Designing a nanobody against acylphosphatase

Our target is acylphosphatase from Motilimonas: MAHIGVEVLVSGVVQGVGFRFFTTREAEKLEITGHVSNLADGDVRVEAYGDPANIKTLLAWLEHGPNSAKVAHLVAKEIPFKQVHAFTVE

Our starting binder is a nanobody of 121 residues: QVQLVESGGGLVQAGGSLRLSCAASGFTYKVVKMYWYRQAPGKEREWVAAIASKDGYTRYADSVKGRFTISRDNAKNTVYLQMNSLKPEDTAVYYCNVYSFKSFSDGDKYWGQGTQVTVSA

Folding the sequences together gives this model.
Amino acid sequence: MAHIGVEVLVSGVVQGVGFRFFTTREAEKLEITGHVSNLADGDVRVEAYGDPANIKTLLAWLEHGPNSAKVAHLVAKEIPFKQVHAFTVE
Amino acid sequence: QVQLVESGGGLVQAGGSLRLSCAASGFTYKVVKMYWYRQAPGKEREWVAAIASKDGYTRYADSVKGRFTISRDNAKNTVYLQMNSLKPEDTAVYYCNVYSFKSFSDGDKYWGQGTQVTVSA
Repeated sequence: MAHIGVEVLVSGVVQGVGFRFFTTREAEKLEITGHVSNLADGDVRVEAYGDPANIKTLLAWLEHGPNSAKVAHLVAKEIPFKQVHAFTVE
Repeated sequence: QVQLVESGGGLVQAGGSLRLSCAASGFTYKVVKMYWYRQAPGKEREWVAAIASKDGYTRYADSVKGRFTISRDNAKNTVYLQMNSLKPEDTAVYYCNVYSFKSFSDGDKYWGQGTQVTVSA
């Protein structure tokens, strides 16, 4: 299958709870590249590229996050694949 | 093209109220969140409030919680900020902004002229 991209906004108690660290760990397990960042309004933004099945697995994990987080809201949109080498925190 | 037009600012005494409006137009992608920011003289622009377009989920900076209410008219692509119990420290130019998903304009910073709010003691 061709790789895809996804852009995700995650809302709730999601900053200051290790969300970015654990997202990086999950993405690396799934061979997903891209990045995760904190936004000024308290959201977390994820840009992810990889195999569609692995992207689906990452999205399912993001709906709950780490135990310390409380995800209240998630929106996602498929975006074109972009070749990047790693999954990073920005 | 993309346009953001803020209105509703003015001069008001401490304890008073104002309602700001922002009309957003020219976006070819779905707007998923709308925001209010403000910038006081000599300070950096700071986030004030956000609202999600789909379900109306709202979030506020600690400094305005309980006093300000963000709302949206999805049919008009218009966002509002009801400001109550105003304080002199709320004095700033207020700007709206939006987030839309896109493949090539991620991180775009479209700013309007803003609307001045001045709160006298």

The site is a face of the target's strands, where hydrophobic Leu9 and Val75 lie among polar Glu7, Ser11, Asp43, Arg45 and His73, beside a loop carrying Asp41. From the binder's CDR1, Lys33 forms salt bridges with Asp41 and Asp43. CDR2 meets the target around Ser11 and His73, while CDR3 covers Glu7, Arg45 and the stretch from Val75 to Lys77. Numbering is sequential along each chain and follows no antibody scheme.

Every structure and every change in binding here is computed, not measured. We compare each design with the best so far, which we call the reference.

1. We begin with D55G and Y57R in CDR2, and the predicted verdict is neutral for binding. Gly55 gives up the aspartate's hydrogen bond to target His73, and Arg57 only grazes His73, whereas the tyrosine rests on target Ser11 and Ala72. New hydrogen bonds from binder Arg59 and Lys102 may compensate. The start remains our reference.

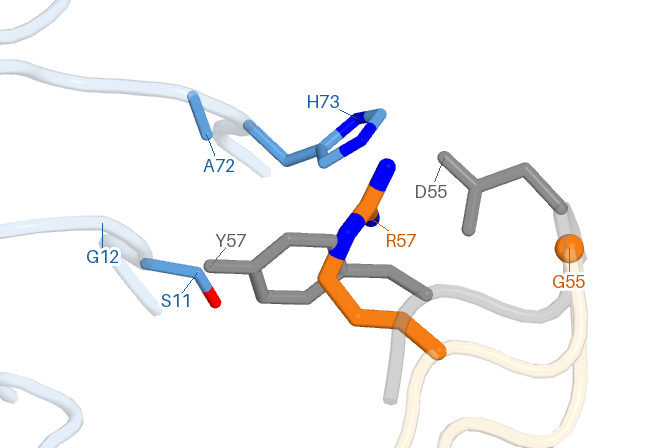
Y57R and D55G near target Ser11, Ala72 and His73, with old side chains gray, new ones orange and target residues blue. Throughout, dashed lines are the polar contacts of just the one model drawn; the text counts only contacts that most of the models share.

2. With A52Y in CDR2, predicted engagement with the target intensifies. Alanine hardly reaches target His73, but tyrosine lies against Leu9, His73 and Val75 and hydrogen-bonds to Asp43. A ring tipped with a hydroxyl plausibly suits this hydrophobic patch and its polar rim. This becomes the reference.

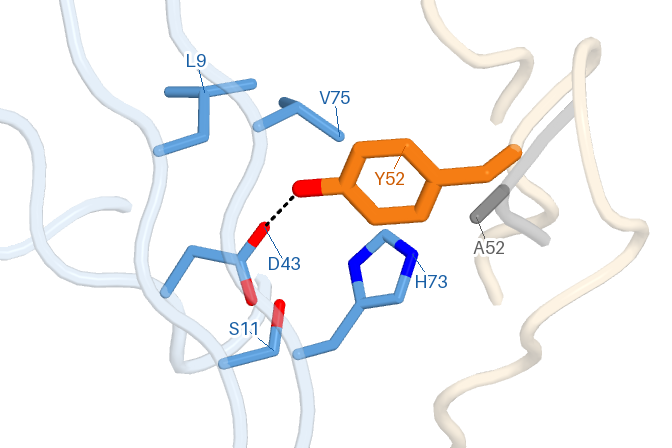
A52Y with target Leu9, Ser11, Asp43, His73 and Val75.

3. F101W and S105G, applied to CDR3, yield a tighter predicted binder. Trp101 keeps the phenylalanine's contacts with target Glu7, Val75, Ala76 and Lys77 and adds Leu9, while binder Phe104 now meets Lys77. Position 105 has no lasting contact either way. The larger ring is a tempting explanation, but this design cannot separate the mutations. We carry both forward.

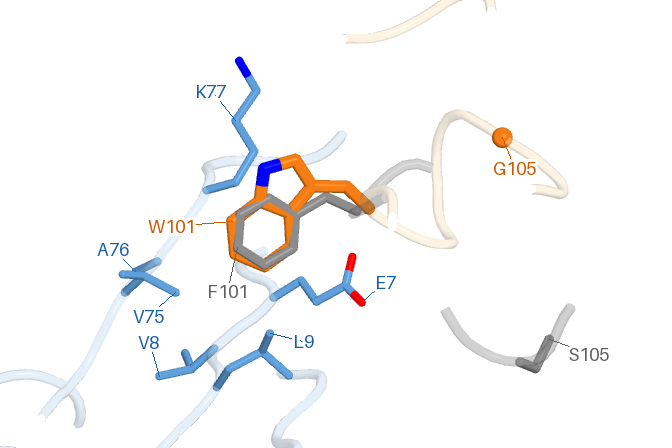
F101W and S105G with target Glu7, Leu9, Val75, Ala76 and Lys77.

4. In terms of predicted binding, Y29G in CDR1 leaves the binder on par with the reference. Neither tyrosine nor glycine holds a contact with the target, presumably why so large a side chain can go unnoticed. We keep Tyr29.

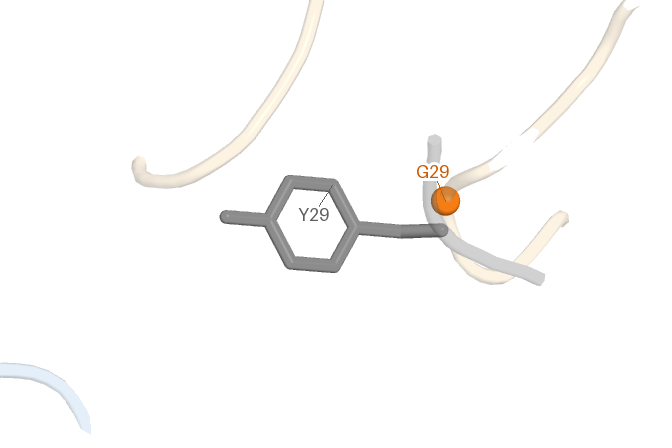
Y29G, with no target residue near enough to draw.

5. The Y52T mutation in CDR2 reduces predicted affinity. In the reference, Tyr52 covers target Leu9, His73 and Val75 and hydrogen-bonds to Ser11 and Asp43; threonine merely brushes His73. Binder Trp101 also loses Leu9. Threonine has a hydroxyl too, but apparently lacks the reach to use it here. Tyr52 stays.

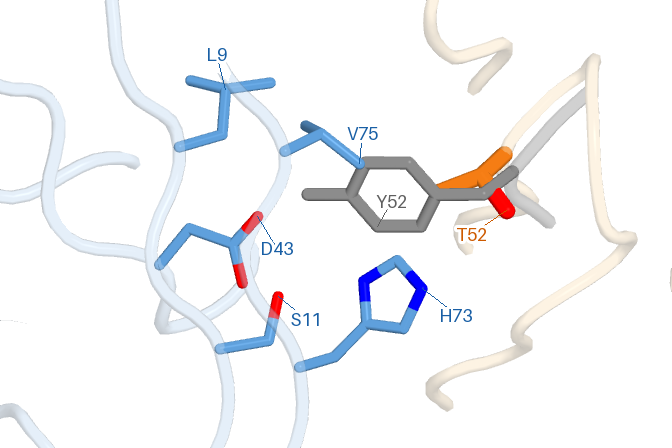
Y52T with target Leu9, Ser11, Asp43, His73 and Val75.

6. The S103F design, modelled in complex with the target, seems no different as a binder. In CDR3, Ser103 already touches target Ile79. Phenylalanine adds Pro80 and a backbone hydrogen bond to Glu7, yet the extra contacts bring no clear advantage, and we retain serine.

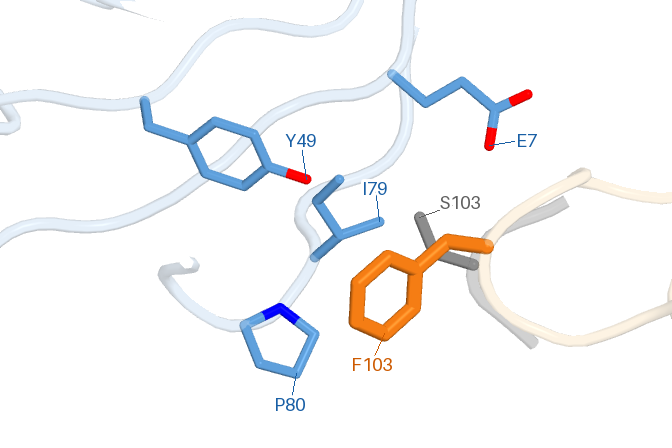
S103F with target Glu7, Tyr49, Ile79 and Pro80.

7. For Y35F in CDR1, the computed verdict is neutral for binding. Both rings sit against target Asp41, which suggests that the tyrosine's hydroxyl contributes little. The reference is unchanged.

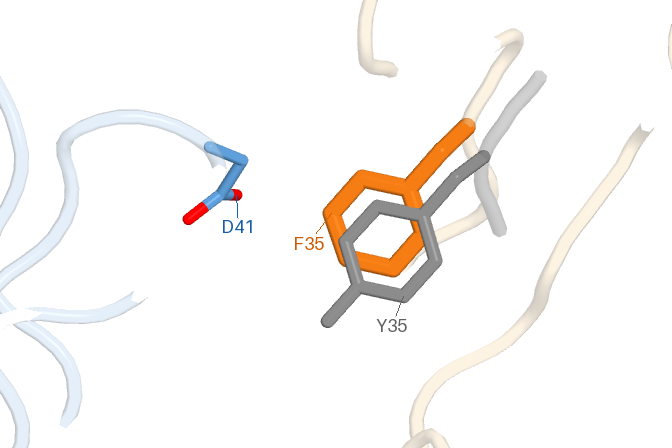
Y35F beside target Asp41.

8. With V32D in CDR1 and Y99D in CDR3, predicted engagement fades sharply. In the reference, Val32 skims target Leu9 and Val75, while Tyr99 hydrogen-bonds to Glu7 and Arg45 and leans on Leu9. The new design cannot be placed reliably, so its contacts are unknown. Carboxylates near a hydrophobic patch and acidic Glu7 are plausibly unwelcome. We keep neither.

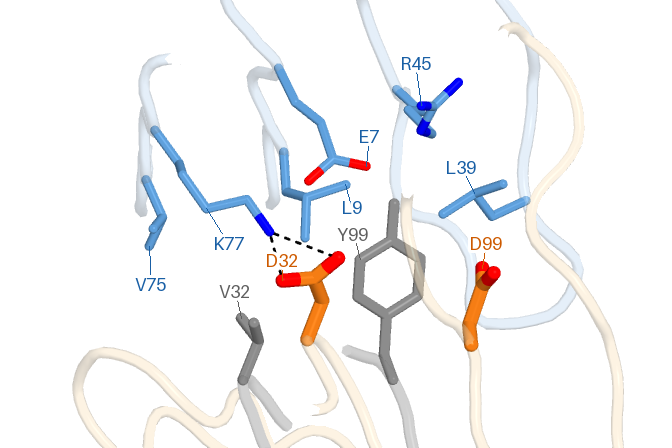
Y99D and V32D with target Glu7, Leu9, Arg45 and Val75.

9. V32W and Y99R, applied at the same positions, yield a far looser predicted binder, again with no trustworthy pose. Arginine might complement target Glu7, but it also brings positive charge toward Arg45, and tryptophan may crowd the space valine occupies. Either could be responsible, and the reference stands.

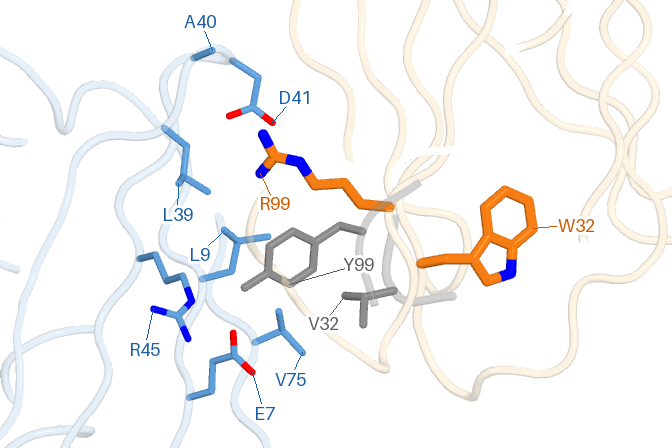
Y99R and V32W with target Glu7, Leu9, Asp41, Arg45 and Val75.

10. In terms of predicted binding, Y35N in CDR1 makes the binder superior to the reference. Asparagine only just reaches target Asp41, where tyrosine presses against it. Meanwhile binder Tyr52 loses Leu9 and Val75, and binder Tyr57 loses Ser11, so the contacts do not explain the gain. Perhaps a small amide suits the acidic loop better than either ring. We adopt Asn35.

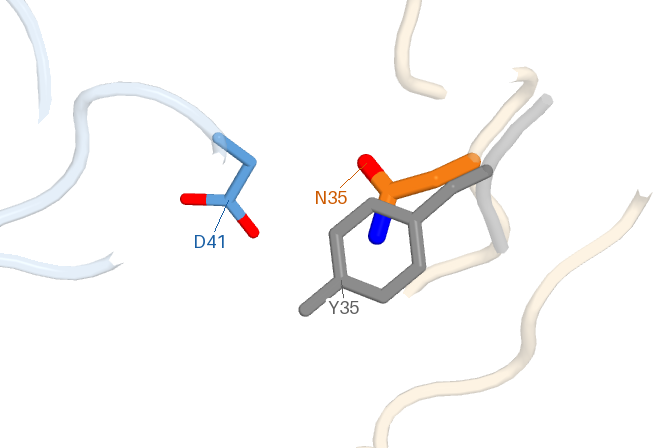
Y35N beside target Asp41.

11. Together, D55Q in CDR2 and Y99L in CDR3 greatly reduce predicted affinity, and no dependable pose emerges. Leucine cannot supply Tyr99's hydrogen bonds to target Glu7 and Arg45, and glutamine may be too long to reproduce Asp55's bond to target His73. We cannot divide the blame, and both are dropped.

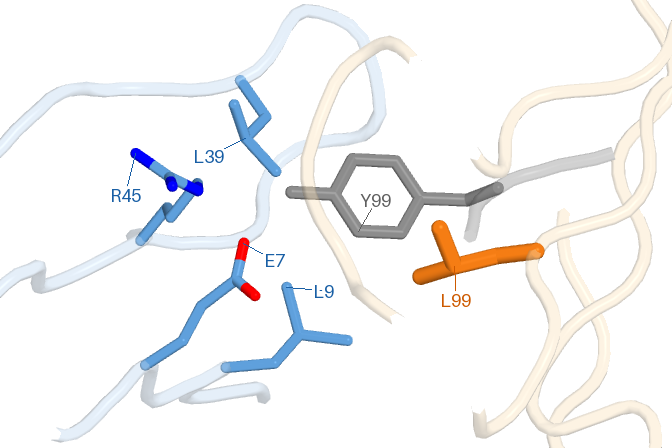
Y99L with target Glu7, Leu9, Leu39 and Arg45.

12. The design with Y57K and R59T in CDR2, modelled with the target, seems a much weaker binder. In the reference, Tyr57 rests on target His73, while Arg59 forms salt bridges with Asp41 and Asp43 and hydrogen-bonds to the Asp41 backbone. The new pose is uncertain, but short, uncharged threonine cannot make those bridges, a likely cost. We keep the reference.

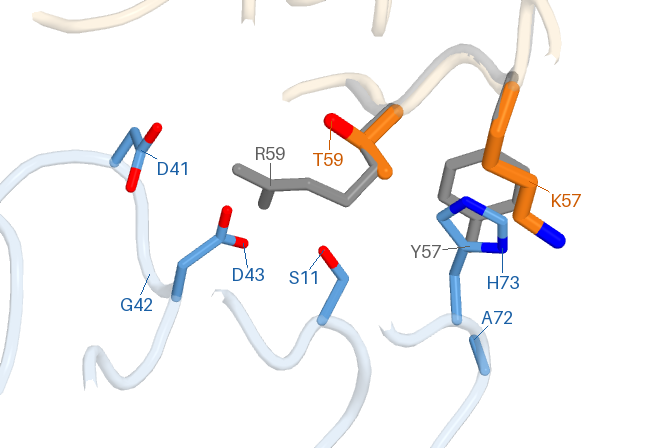
R59T and Y57K with target Ser11, Asp41, Asp43 and His73.

13. For W101F in CDR3, the predicted verdict is destabilizing for binding. Phenylalanine holds target Glu7, Ala76 and Lys77 but lets go of Val75, although binder Tyr52 and Tyr57 regain some packing. Because Gly105 stays in place, this reversal isolates the tryptophan, whose broader ring probably covers the strands better. Trp101 remains.

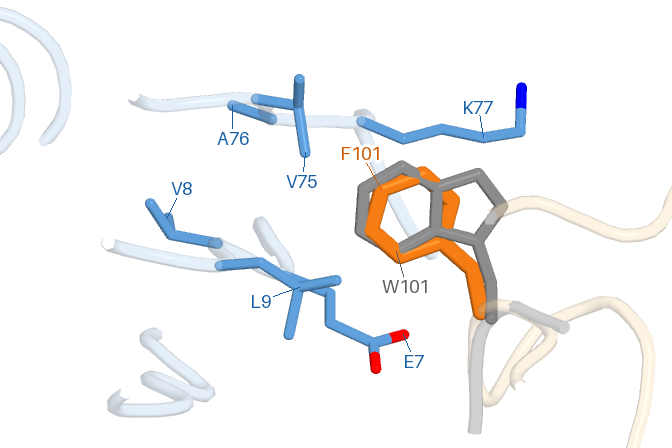
W101F with target Glu7, Leu9, Val75, Ala76 and Lys77.

14. With Y52L and Y57E in CDR2, computed engagement falls steeply, leaving no reliable placement. Both tyrosines contact target His73 in the reference, and Tyr52 hydrogen-bonds to Ser11 and Asp43. Leucine has no hydroxyl for those bonds, and glutamate may be repelled by the site's acidic residues. Neither goes forward.

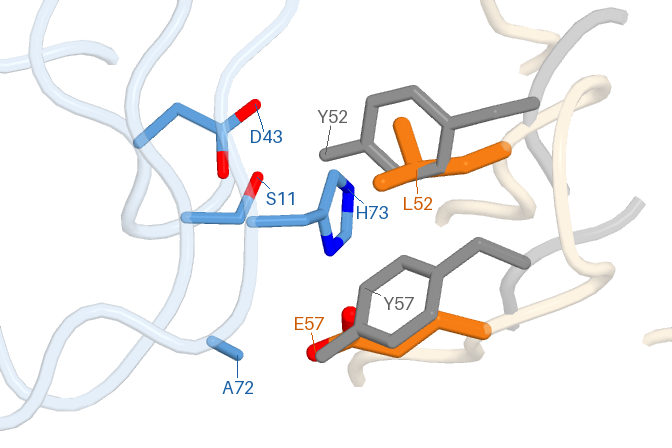
Y52L and Y57E with target Ser11, Asp43, Ala72 and His73.

15. K102P, applied to CDR3, yields a looser predicted binder. Lys102 lies against target Arg45 and hydrogen-bonds through its backbone to Glu7; proline keeps neither contact. Binder Ser103 and Phe104 also leave target Ile79 and Lys77, though Trp101 and Ser103 find new hydrogen bonds. Proline lacks a backbone NH and restricts the chain, so it probably both removes a donor and reshapes the loop. Lys102 stays.

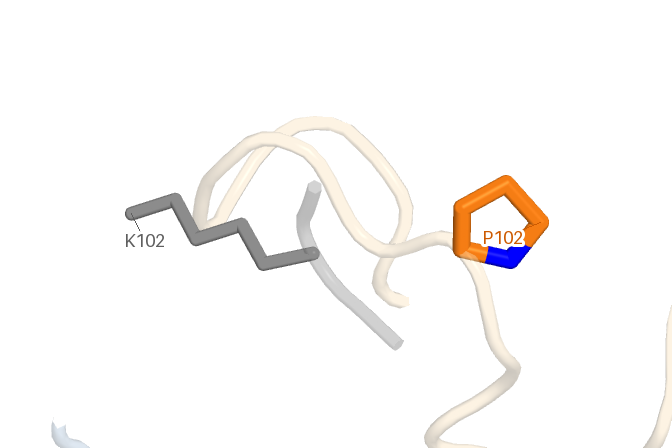
K102P, with the old binder laid onto the new pose and no target residue near enough to draw.

16. In terms of predicted binding, N35G in CDR1 and Y57I in CDR2 make the binder far inferior to the reference. Position 35 loses its light touch on target Asp41, and position 57 leaves His73. Binder Arg59 also loses its salt bridge to Asp41, and some CDR3 contacts with target Arg45 and Glu7 disappear, suggesting a disturbance across the interface. We discard both.

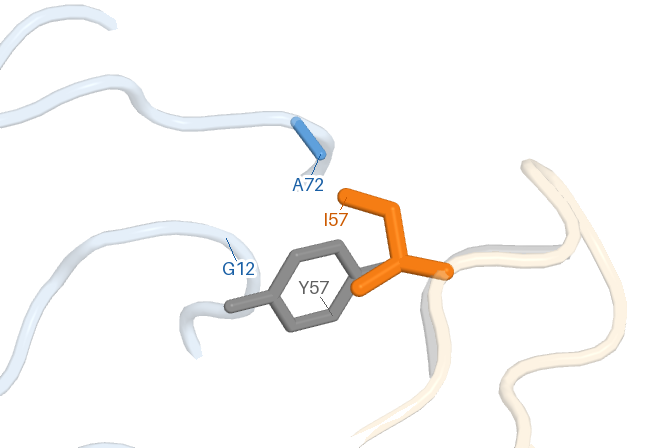
Y57I near target Gly12 and Ala72, with the old binder laid onto the new pose.

17. The D55L mutation in CDR2 lowers predicted affinity. Leucine loses the aspartate's packing and hydrogen bond with target His73. Binder Arg59 loses its salt bridge to Asp41, while binder Tyr57 gains Ser11 and Ala72. Glycine, alongside Y57R, gives up the same His73 bond without a net penalty, so leucine's hydrophobic bulk may matter too. The reference holds.

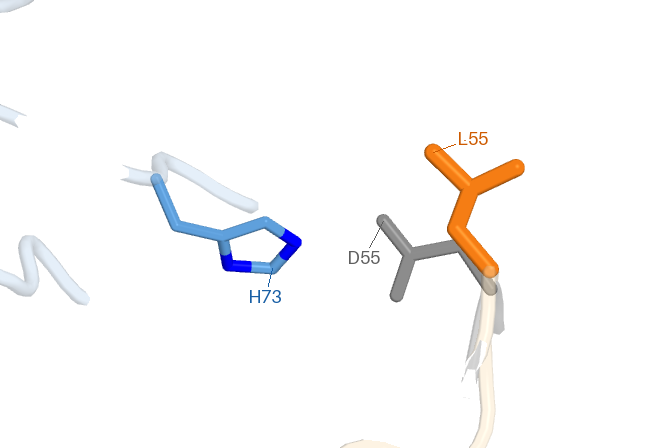
D55L beside target His73.

18. The design with K54D and D55S in CDR2, modelled in the complex, seems a stronger binder. Serine preserves the packing and hydrogen bond with target His73, and position 54 has no stable contact before or after. Binder Tyr52 recovers Leu9 and Val75, and binder Tyr57 recovers Ser11. The loop may sit better, though the same contacts return with W101F, so they cannot be the whole story. Both mutations join the reference, their separate effects unknown.

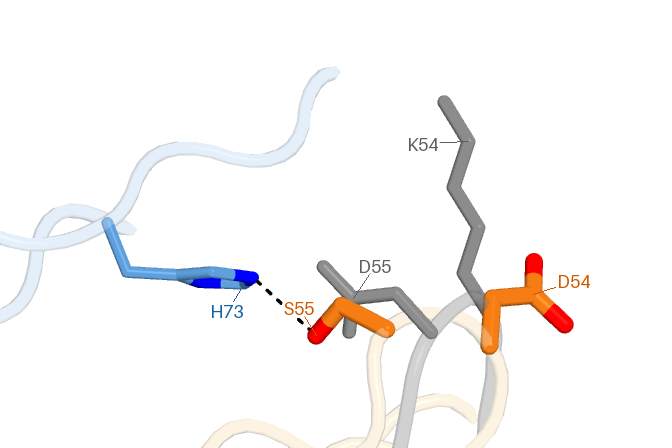
D55S and K54D beside target His73.

19. For N35R in CDR1 with F104I in CDR3, the predicted verdict is strongly destabilizing for binding. Asn35, which now hydrogen-bonds to target Asp41, gives way to an arginine that forms a salt bridge there. Ile104, however, loses the phenylalanine's hold on target Lys77, Ile79 and Pro80. That loss may outweigh the bridge, or arginine may fit poorly where binder Lys33 and Arg59 already engage Asp41. We take neither.

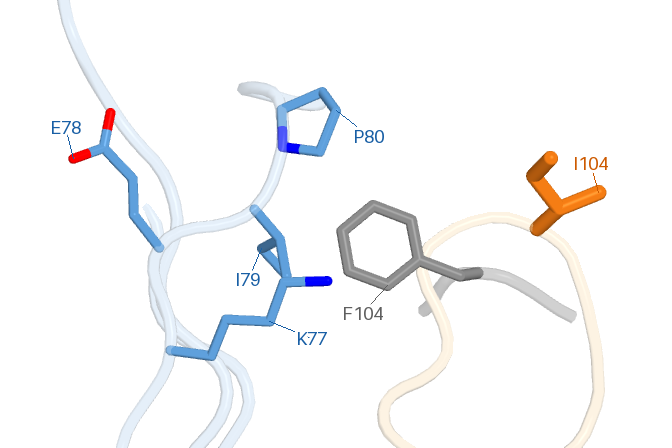
F104I with target Lys77, Glu78, Ile79 and Pro80.

The best overall is design 18, which carries Y35N, A52Y, K54D, D55S, F101W and S105G. It is predicted to bind far better than the start, with a confidently modelled interface.

Here is its sequence: QVQLVESGGGLVQAGGSLRLSCAASGFTYKVVKMNWYRQAPGKEREWVAAIYSDSGYTRYADSVKGRFTISRDNAKNTVYLQMNSLKPEDTAVYYCNVYSWKSFGDGDKYWGQGTQVTVSA

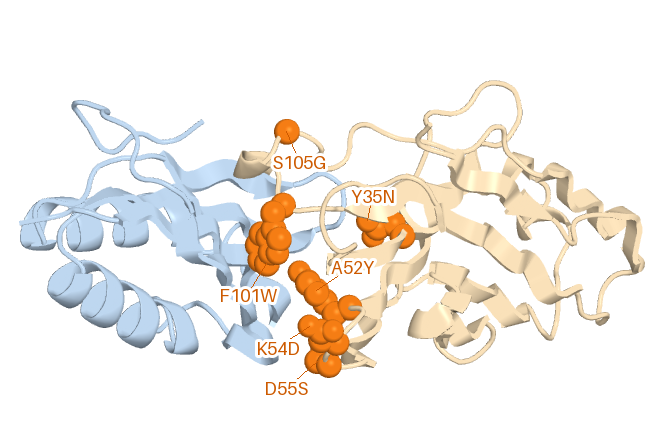
The whole final complex, with the target pale blue, the binder pale orange and side chains that differ from the start as orange spheres.

So what does this target want? The predictions favor large aromatic side chains over its Leu9 and Val75 patch. The clearest evidence, from single mutations, is for binder Tyr52, which also hydrogen-bonds to target Ser11 and Asp43, and for binder Trp101. Around the target's acidic Asp41 and Asp43, the favored design places positive Lys33 and Arg59, with framework Trp47 against Asp41 and a small polar asparagine in place of a ring at binder position 35.

The predictions also favor a short hydrogen-bonding side chain at binder position 55, facing target His73, and a backbone NH at 102 for target Glu7. They support keeping binder Tyr99 against target Glu7 and Arg45, and binder Phe104 against Lys77, Ile79 and Pro80, although these residues, like Arg59, change only in paired mutations. Binder Tyr57 also looks worth keeping, though one pair tolerates arginine there.

What the predictions disfavor in the binder is shrinking 52 or 101, leucine at 55, proline at 102, and the pairs that replace Tyr99, Arg59 or Phe104. Removing the ring at 29 or adding one at 103 makes little computed difference.